# Side-chain swaps in a minibinder against a PepSY-like domain protein

The target is a beta-lactamase-inhibitor-like PepSY-like domain-containing protein from Verrucomicrobiota, and the sequence used may be just one domain of it. Its binding site spans a helical region and neighbouring strands and loops, mixing hydrophobic side chains with several acidic ones.

Target sequence: MPDLILNKDGEVAATLHHVTFDKVCNAYLGDIAFVAAPLGLQQLLERLEELVEDQVFSLVDEVQSSVDAYELTVRFSDGGSLRVYDLYVSKSGEFSFRVDR

Starting binder, 94 residues: MEEEEEKELKEMKKRLEYSFRKMAMLARKAKDSPEARELLIEEIRSAVEKVLETDADSPLVFMLRDFLERLAEEKDIDDELREIIKEIIKKLEN

This is the structural model for those sequences.
């Protein structure tokens, strides 16, 4: 059973794979596959990736805050659950997020 | 008076925060992917170049150096890559 990203209604938005906690970034990293994520969330994540790649960092805070407003949680396969902050998804389907910072 | 300079520093800090996450994502794949390895080196060099374009006493220099030292301590990267990162860190020490 993979680790899951859940929306605020408890429905599965994505599955996570090869998840590790990276002490250098203080963030969880891995691969993400979207299942039934809201279209608005996917569009915001794509915009965030574009802003970062194009180095338009003056707009990043607004878009990141909009992603955080979805109140996503991670459900780990061992049963633990934590609130997701700063979710970023690369063009290749890799993710990073923090859980309290 | 220096509102624009504060905005530029804030923007550069944001750039580094995302760059650090990209570096970490690439580092975890560098052992198994020559493409990820090359992208990691390029991201590190790009970040150093951008930071060195700022004031030499910038807190960005310390921020980047601290991150790269910690990245080089990761055991999942090869020794050659670790030495490349250490050489790049020396550029930040002047």
């Amino acid at each position: 059973m993979p680790d899951l990203i859940l929306n605020k209604d408890g429905e599965v938005a994505a599955t996570l794979h090869h998840v590790t906690f990276d002490k250098v970034c203080n963030a969880y990293l891995g691969d993400i596959a979207f299942v039934a994520a809201p279209l608005g969330l996917q569009q915001l994540l794509e915009r965030l990736e574009e802003l970062v790649e194009d180095q338009v960092f003056s707009l990043v805070d607004e878009v990141q805050s909009s992603v955080d407003a979805y109140e996503l949680t991670v459900r780990f396969s061992d049963g633990g659950s934590l609130r997701v902050y700063d979710l970023y998804v690369s063009k290749s389907g890799e993710f990073s997020f923090r859980v309290d910072r | 008076m220096e509102e624009e300079e504060e905005k530029e520093l804030k923007e550069m800090k944001k750039r580094l925060e995302y760059s650090f996450r990209k570096m970490a994502m690439l580092a975890r794949k560098a052992k198994d992917s020559p493409e990820a390895r090359e992208l990691l080196i390029e991201e590190i060099r790009s970040a150093v170049e951008k930071v060195l374009e700022t004031d030499a006493d910038s807190p960005l220099v310390f921020m980047l150096r601290d991150f790269l030292e910690r990245l080089a301590e990761e055991k999942d990267i090869d020794d050659e890559l670790r030495e490349i990162i250490k050489e790049i860190i020396k550029k930040l020490e002047n």

The binder lays helix 1 across this site, while helix 3 rests against target Val24 and Cys25. All structures and outcomes here are computed, and none is measured. Each mutant is built on, and compared with, the best design so far, called the incumbent.

## Serine in place of Met25

With serine in place of Met25 on helix 1, the mutant is a much poorer predicted binder. Methionine lies against target Tyr88, Glu94 and Phe95, whereas serine only hydrogen-bonds to Glu94. Contacts with target Phe57 and Asp31 also disappear. A small polar group apparently cannot replace this packing.

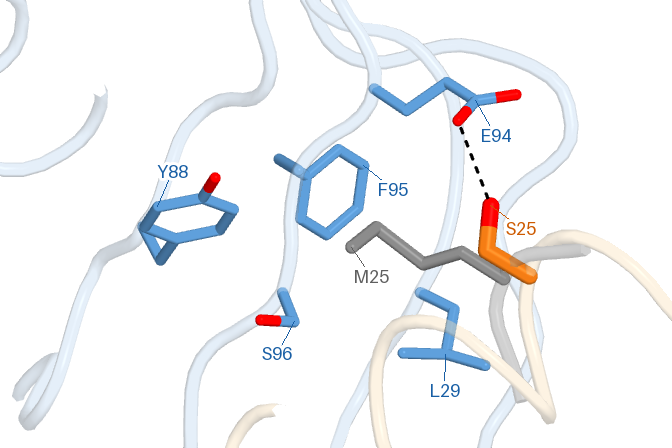
Serine replaces Met25 near target Tyr88, Glu94 and Phe95, with the old side chain gray, the new one orange and target residues blue. The close-ups each come from a single predicted structure, whose polar contacts are dashed; a bond that most other predictions lack is treated as absent in the text.

## Asparagine in place of Glu11

Asparagine in place of Glu11, early in helix 1, leaves predicted binding about level. Glutamate rests on target Phe57, and the shorter asparagine only grazes Phe57 and Ser58, so this contact seems dispensable.

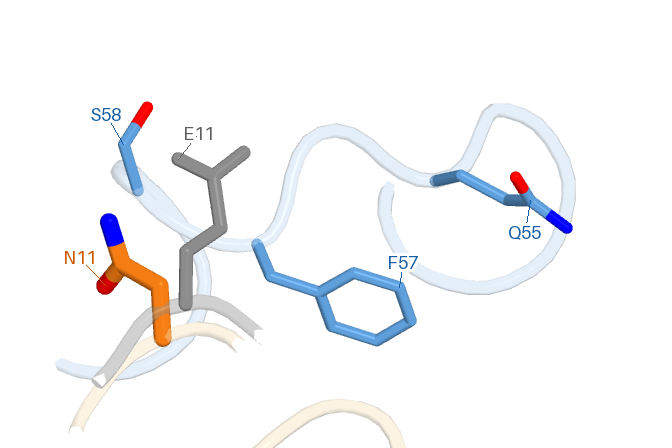
Asparagine replaces Glu11 near target Phe57 and Ser58.

## Isoleucine in place of Ala24

Isoleucine in place of Ala24 on helix 1 is expected to give a weaker binder. Alanine touches target Cys25, and isoleucine reaches Asp22 and Leu29 as well. However, binder Lys14, Arg70 and Glu74 lose contacts, suggesting that the branched side chain disturbs how the helices sit.

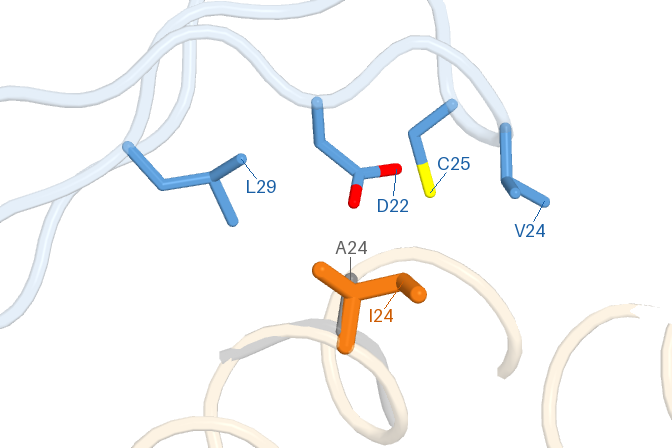
Isoleucine replaces Ala24 near target Asp22, Cys25 and Leu29.

## Serine in place of Arg15, tyrosine in place of Lys29

The mutant with serine in place of Arg15 and tyrosine in place of Lys29, both on helix 1, is expected to be a far weaker binder. In the incumbent, Arg15 hydrogen-bonds to target Gln55 and lies on Phe57, while Lys29 forms salt bridges with target Asp31 and Glu94. The mutant cannot be placed reliably, so its contacts are unknown. Removing positive charges beside an acidic surface may be the cause, but neither swap can be singled out.

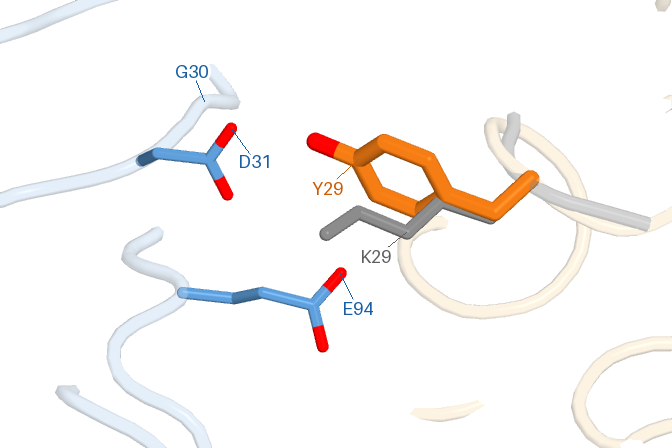
Tyrosine replaces Lys29 near target Asp31 and Glu94, with the mutant laid onto the earlier design's pose.

## Glutamate in place of Ala24

Glutamate in place of Ala24 makes a poorer predicted binder. It keeps alanine's contact with target Cys25 but brings a negative charge against Asp22, and binder Glu11 and Lys14 lose their packing on the target's helical region. Repulsion may contribute, though the isoleucine result points to bulk as the shared problem.

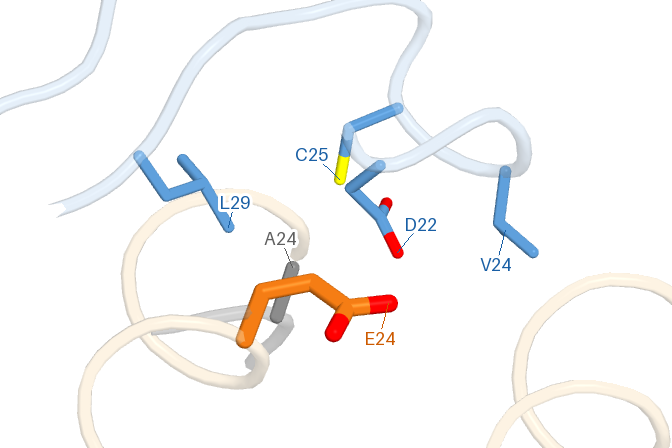
Glutamate replaces Ala24 near target Asp22 and Cys25.

## Glutamine in place of Glu11, tyrosine in place of Phe20

Glutamine in place of Glu11, with tyrosine in place of Phe20, yields a comparable predicted binder. Position 11 trades target Phe57 for Ser58, and either ring at position 20 merely brushes target Cys25. Both helix 1 positions appear peripheral.

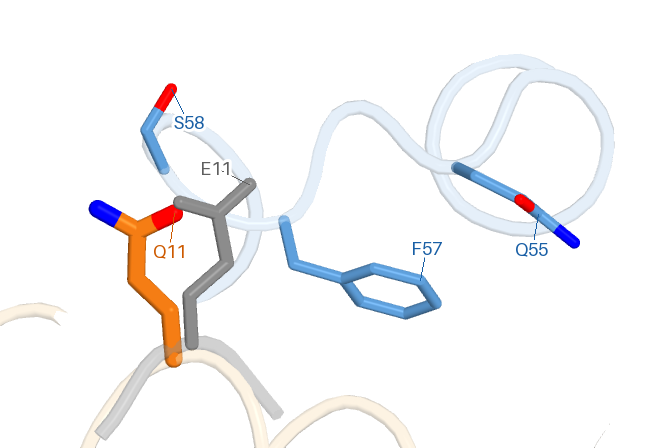
Glutamine replaces Glu11 near target Phe57 and Ser58.

## Serine in place of Glu74

Serine in place of Glu74 on helix 3 makes little difference to predicted binding. Glutamate leans on target Val24, while serine has no lasting contact with the target. That packing probably contributes little.

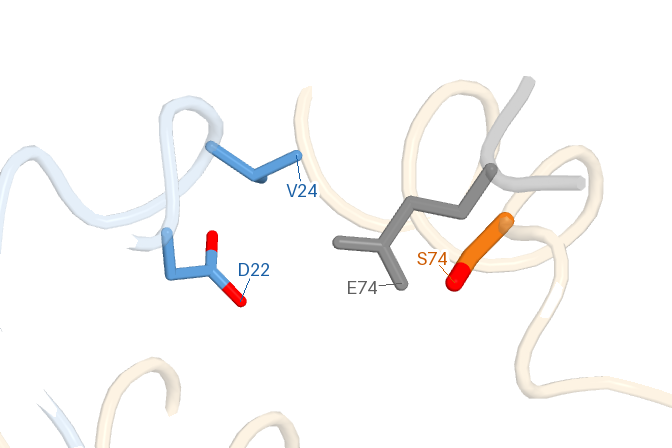
Serine replaces Glu74 near target Asp22 and Val24.

## Isoleucine in place of Lys14, leucine in place of Phe20

With isoleucine in place of Lys14 and leucine in place of Phe20 on helix 1, the mutant is expected to bind about as well as the incumbent. Lysine lies across target Phe57 and Val60 and pairs with Asp61, whereas isoleucine keeps only Val60. Binder Lys10 takes over the salt bridge, which may compensate. Leucine, like phenylalanine, hardly reaches target Cys25.

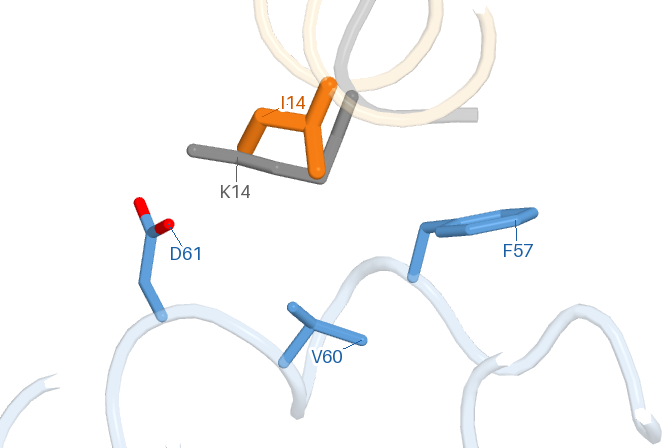
Isoleucine replaces Lys14 near target Phe57, Val60 and Asp61.

## Glutamine in place of Arg21

A weaker binder is expected with glutamine in place of Arg21, midway along helix 1. Arginine rests on target Ser96 and hydrogen-bonds to the backbone of Asp86. Glutamine hydrogen-bonds to Ser96 but loses the backbone bond, so arginine's reach seems useful in this setting.

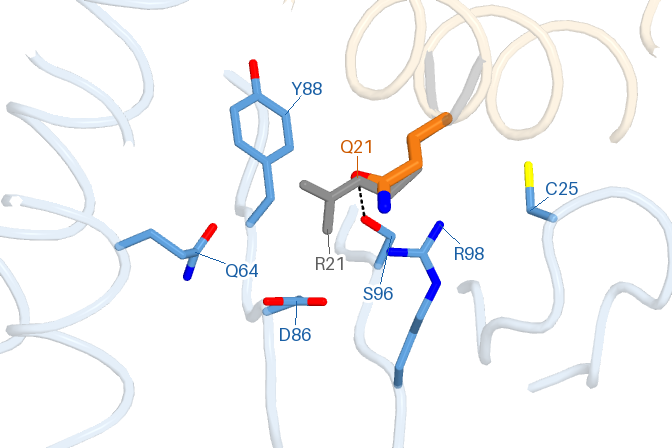
Glutamine replaces Arg21 near target Asp86, Ser96 and Arg98.

## Aspartate in place of Glu17

Aspartate in place of Glu17 on helix 1 gives a better predicted binder. Glutamate has no persistent partner on the target, but aspartate forms a salt bridge with target Arg98, and binder Arg21 now touches target Cys25. The charge is unchanged, so the gain probably comes from a shorter, less flexible side chain holding it in the right place. This mutant becomes the incumbent.

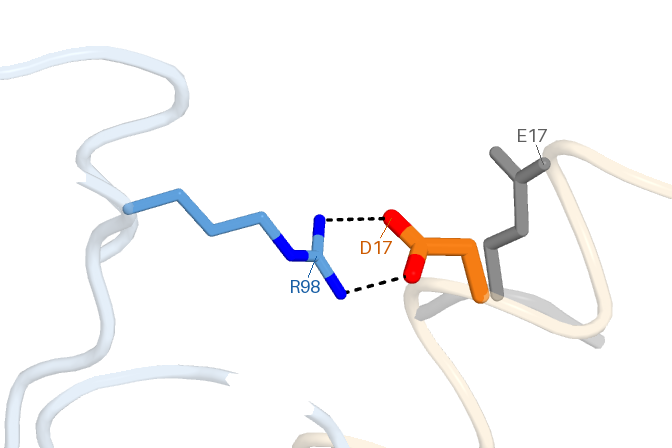
Aspartate replaces Glu17 near target Arg98.

## Lysine in place of Arg70

Predicted binding holds steady with lysine in place of Arg70 on helix 3. Both side chains lie against target Val24, but only arginine hydrogen-bonds to the backbone of Lys23. That bond appears optional.

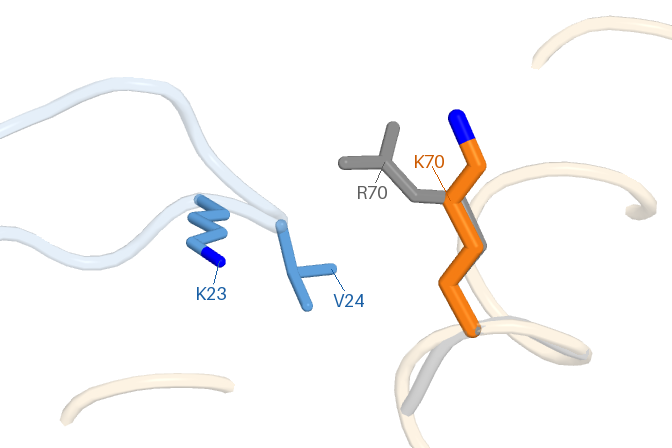
Lysine replaces Arg70 near target Lys23 and Val24.

## Lysine in place of Glu5, proline in place of Lys75

Lysine in place of Glu5 on helix 1 and proline in place of Lys75 in a loop together give an equivalent predicted binder. Position 5 makes no regular target contact in either form. Proline gives up the salt bridge to target Asp22, and binder Glu74 now sits near that acid, with no evident net cost.

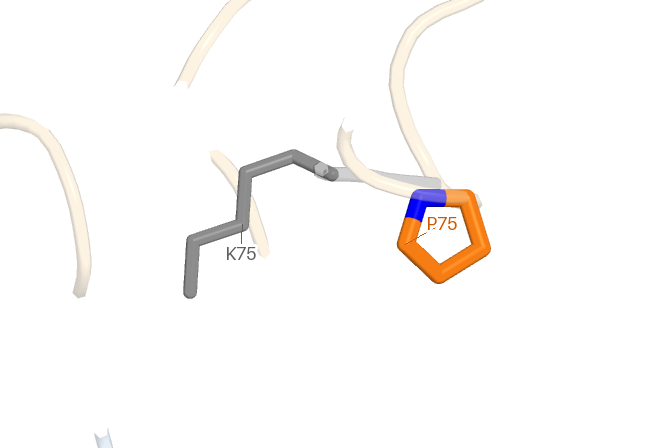
Proline replaces Lys75, with the old binder laid onto the new pose and no target residue close enough to draw.

## Tyrosine in place of Phe67

With tyrosine in place of Phe67 on helix 3, the mutant is neither a better nor a poorer predicted binder. Both rings cover target Val24 and Cys25, and the added hydroxyl finds no partner on the target.

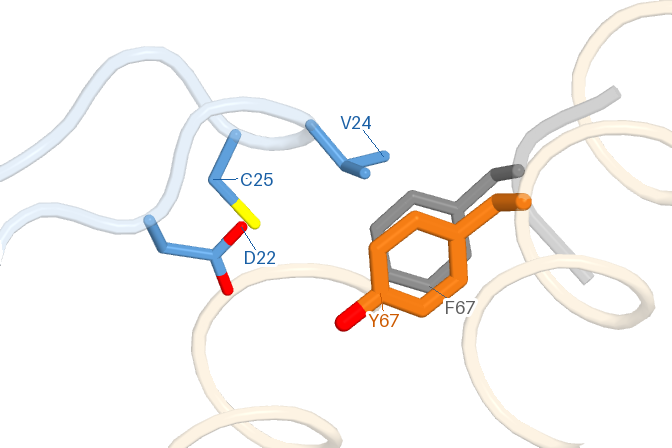
Tyrosine replaces Phe67 near target Val24 and Cys25.

## Phenylalanine in place of Tyr18, tryptophan in place of Arg70

Phenylalanine in place of Tyr18 on helix 1, with tryptophan in place of Arg70, is expected to bind much like the incumbent. The ring at position 18 stays among target Val52, Phe57, Val60 and Tyr88, but loses Leu48 and the hydrogen bond to Gln64. Tryptophan exchanges arginine's backbone bond for contact with target Asp22 and keeps Val24. The ring at 18 may matter more than its hydroxyl, although the swaps could offset each other.

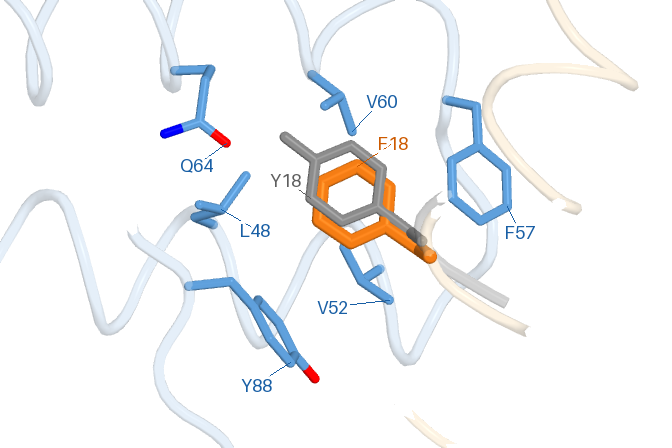
Phenylalanine replaces Tyr18 among target Val52, Phe57, Val60, Gln64 and Tyr88.

## Leucine in place of Lys14, glutamine in place of Lys50

The mutant with leucine in place of Lys14 and glutamine in place of Lys50 is expected to be a stronger binder. In the incumbent, Lys14 touches target Val60 and pairs with Asp61. Leucine drops the salt bridge and covers both Phe57 and Val60, a hydrophobic patch that isoleucine covers only partly. On helix 2, Lys50 just skims target Gln55, whereas glutamine hydrogen-bonds to it. Either swap could explain the gain, and both join Asp17 in the new incumbent.

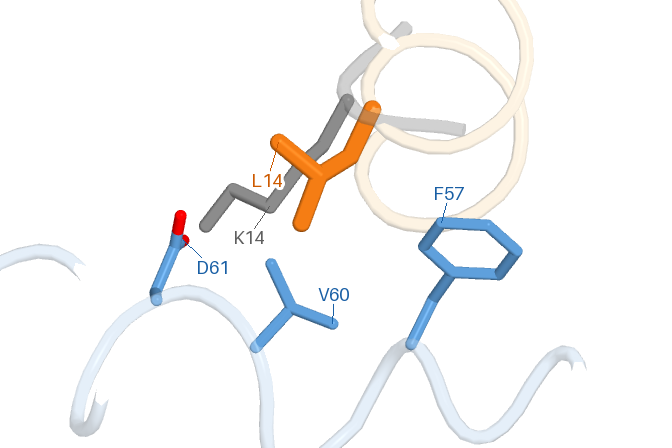
Leucine replaces Lys14 near target Phe57, Val60 and Asp61.

## Glutamine in place of Arg21, glycine in place of Ala24

Glutamine in place of Arg21, combined with glycine in place of Ala24, leaves predicted binding essentially unchanged. Arginine here engages target Cys25, Asp86, Ser96 and the like-charged Arg98, while glutamine only rests on Ser96. Alanine and glycine both sit at the fringe of target Asp22, Cys25 and Leu29. The contacts do not explain why losing arginine is tolerated this time.

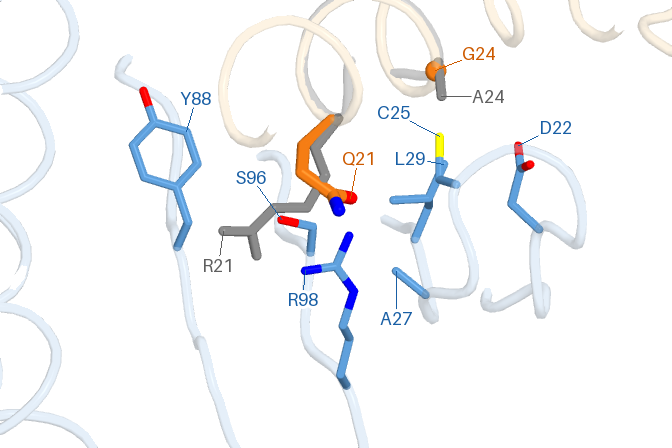
Glutamine replaces Arg21 and glycine replaces Ala24 near target Cys25, Leu29, Ser96 and Arg98.

## Arginine in place of Lys22

Arginine in place of Lys22 on helix 1 produces a similar predicted binder. It retains lysine's salt bridge to target Glu53, adds one to Glu49, and both packs against and hydrogen-bonds to Tyr88. These extra contacts bring no evident advantage.

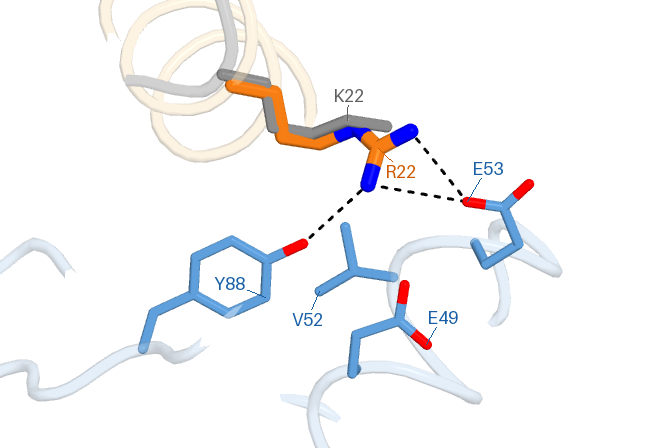
Arginine replaces Lys22 near target Glu49, Glu53 and Tyr88.

## Glutamate in place of Arg28

With glutamate in place of Arg28 on helix 1, expected binding strength stays about the same. Arginine hydrogen-bonds to the backbone of target His18 and lies on Leu29. Glutamate instead touches Thr20, near the like-charged Asp22, and binder Met25 shifts from target Tyr88 and Ser96 toward Leu29. This edge seems able to absorb a charge reversal.

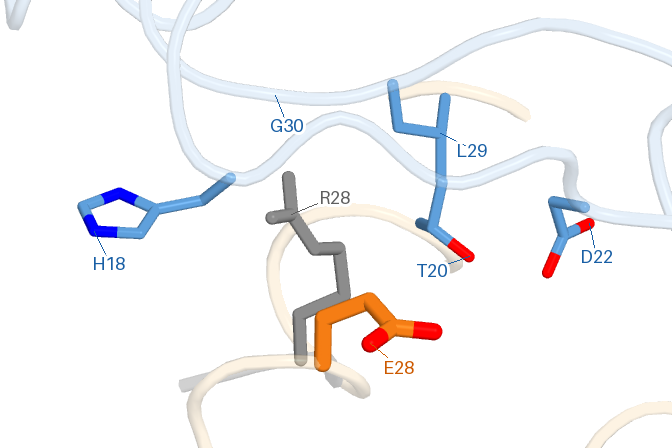
Glutamate replaces Arg28 near target His18, Thr20, Asp22 and Leu29.

## Glutamine in place of Arg21, isoleucine in place of Met25

Pairing glutamine in place of Arg21 with isoleucine in place of Met25 gives a poorer predicted binder. Of arginine's target partners, glutamine keeps only Ser96. Isoleucine holds target Glu94 but loses Tyr88, Phe95 and Ser96. As with serine, reduced reach at position 25 may be costly, but the two swaps cannot be separated.

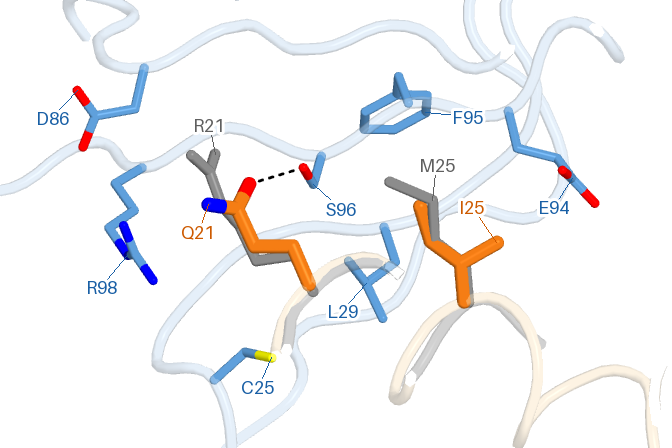
Glutamine replaces Arg21 and isoleucine replaces Met25 near target Glu94, Phe95, Ser96 and Arg98.

## The resulting design

The best design carries leucine in place of Lys14, aspartate in place of Glu17 and glutamine in place of Lys50. It is a much better predicted binder than the starting design, and its interface is modelled with confidence.

Final sequence: MEEEEEKELKEMKLRLDYSFRKMAMLARKAKDSPEARELLIEEIRSAVEQVLETDADSPLVFMLRDFLERLAEEKDIDDELREIIKEIIKKLEN

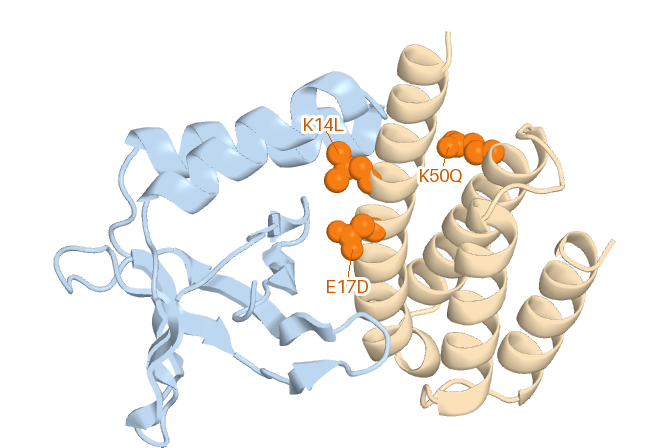
The whole final complex shows the target in pale blue, the binder in pale orange and side chains that differ from the start as orange spheres.

## What this target wants from a binder

The predictions favor an interface carried by helix 1. They favor long, flexible methionine at binder position 25, against target Tyr88, Glu94 and Phe95, and aspartate at 17, facing target Arg98. Leucine at 14, over target Phe57 and Val60, is favored together with glutamine at 50, beside target Gln55. Arginine is the safer choice at 21, although glutamine is tolerated alongside glycine at 24.

Aromatic rings fit at binder position 18, in the target's hydrophobic patch, and at 67, over target Val24 and Cys25, though only tyrosine and phenylalanine are compared. Positions 11, 20, 28, 70 and 74 accept different chemistry, and 22 takes either lysine or arginine.

The predictions argue against shortening Met25, placing a bulky side chain at 24, and replacing Arg15 and Lys29 together. Extra contacts alone do not ensure a better predicted binder.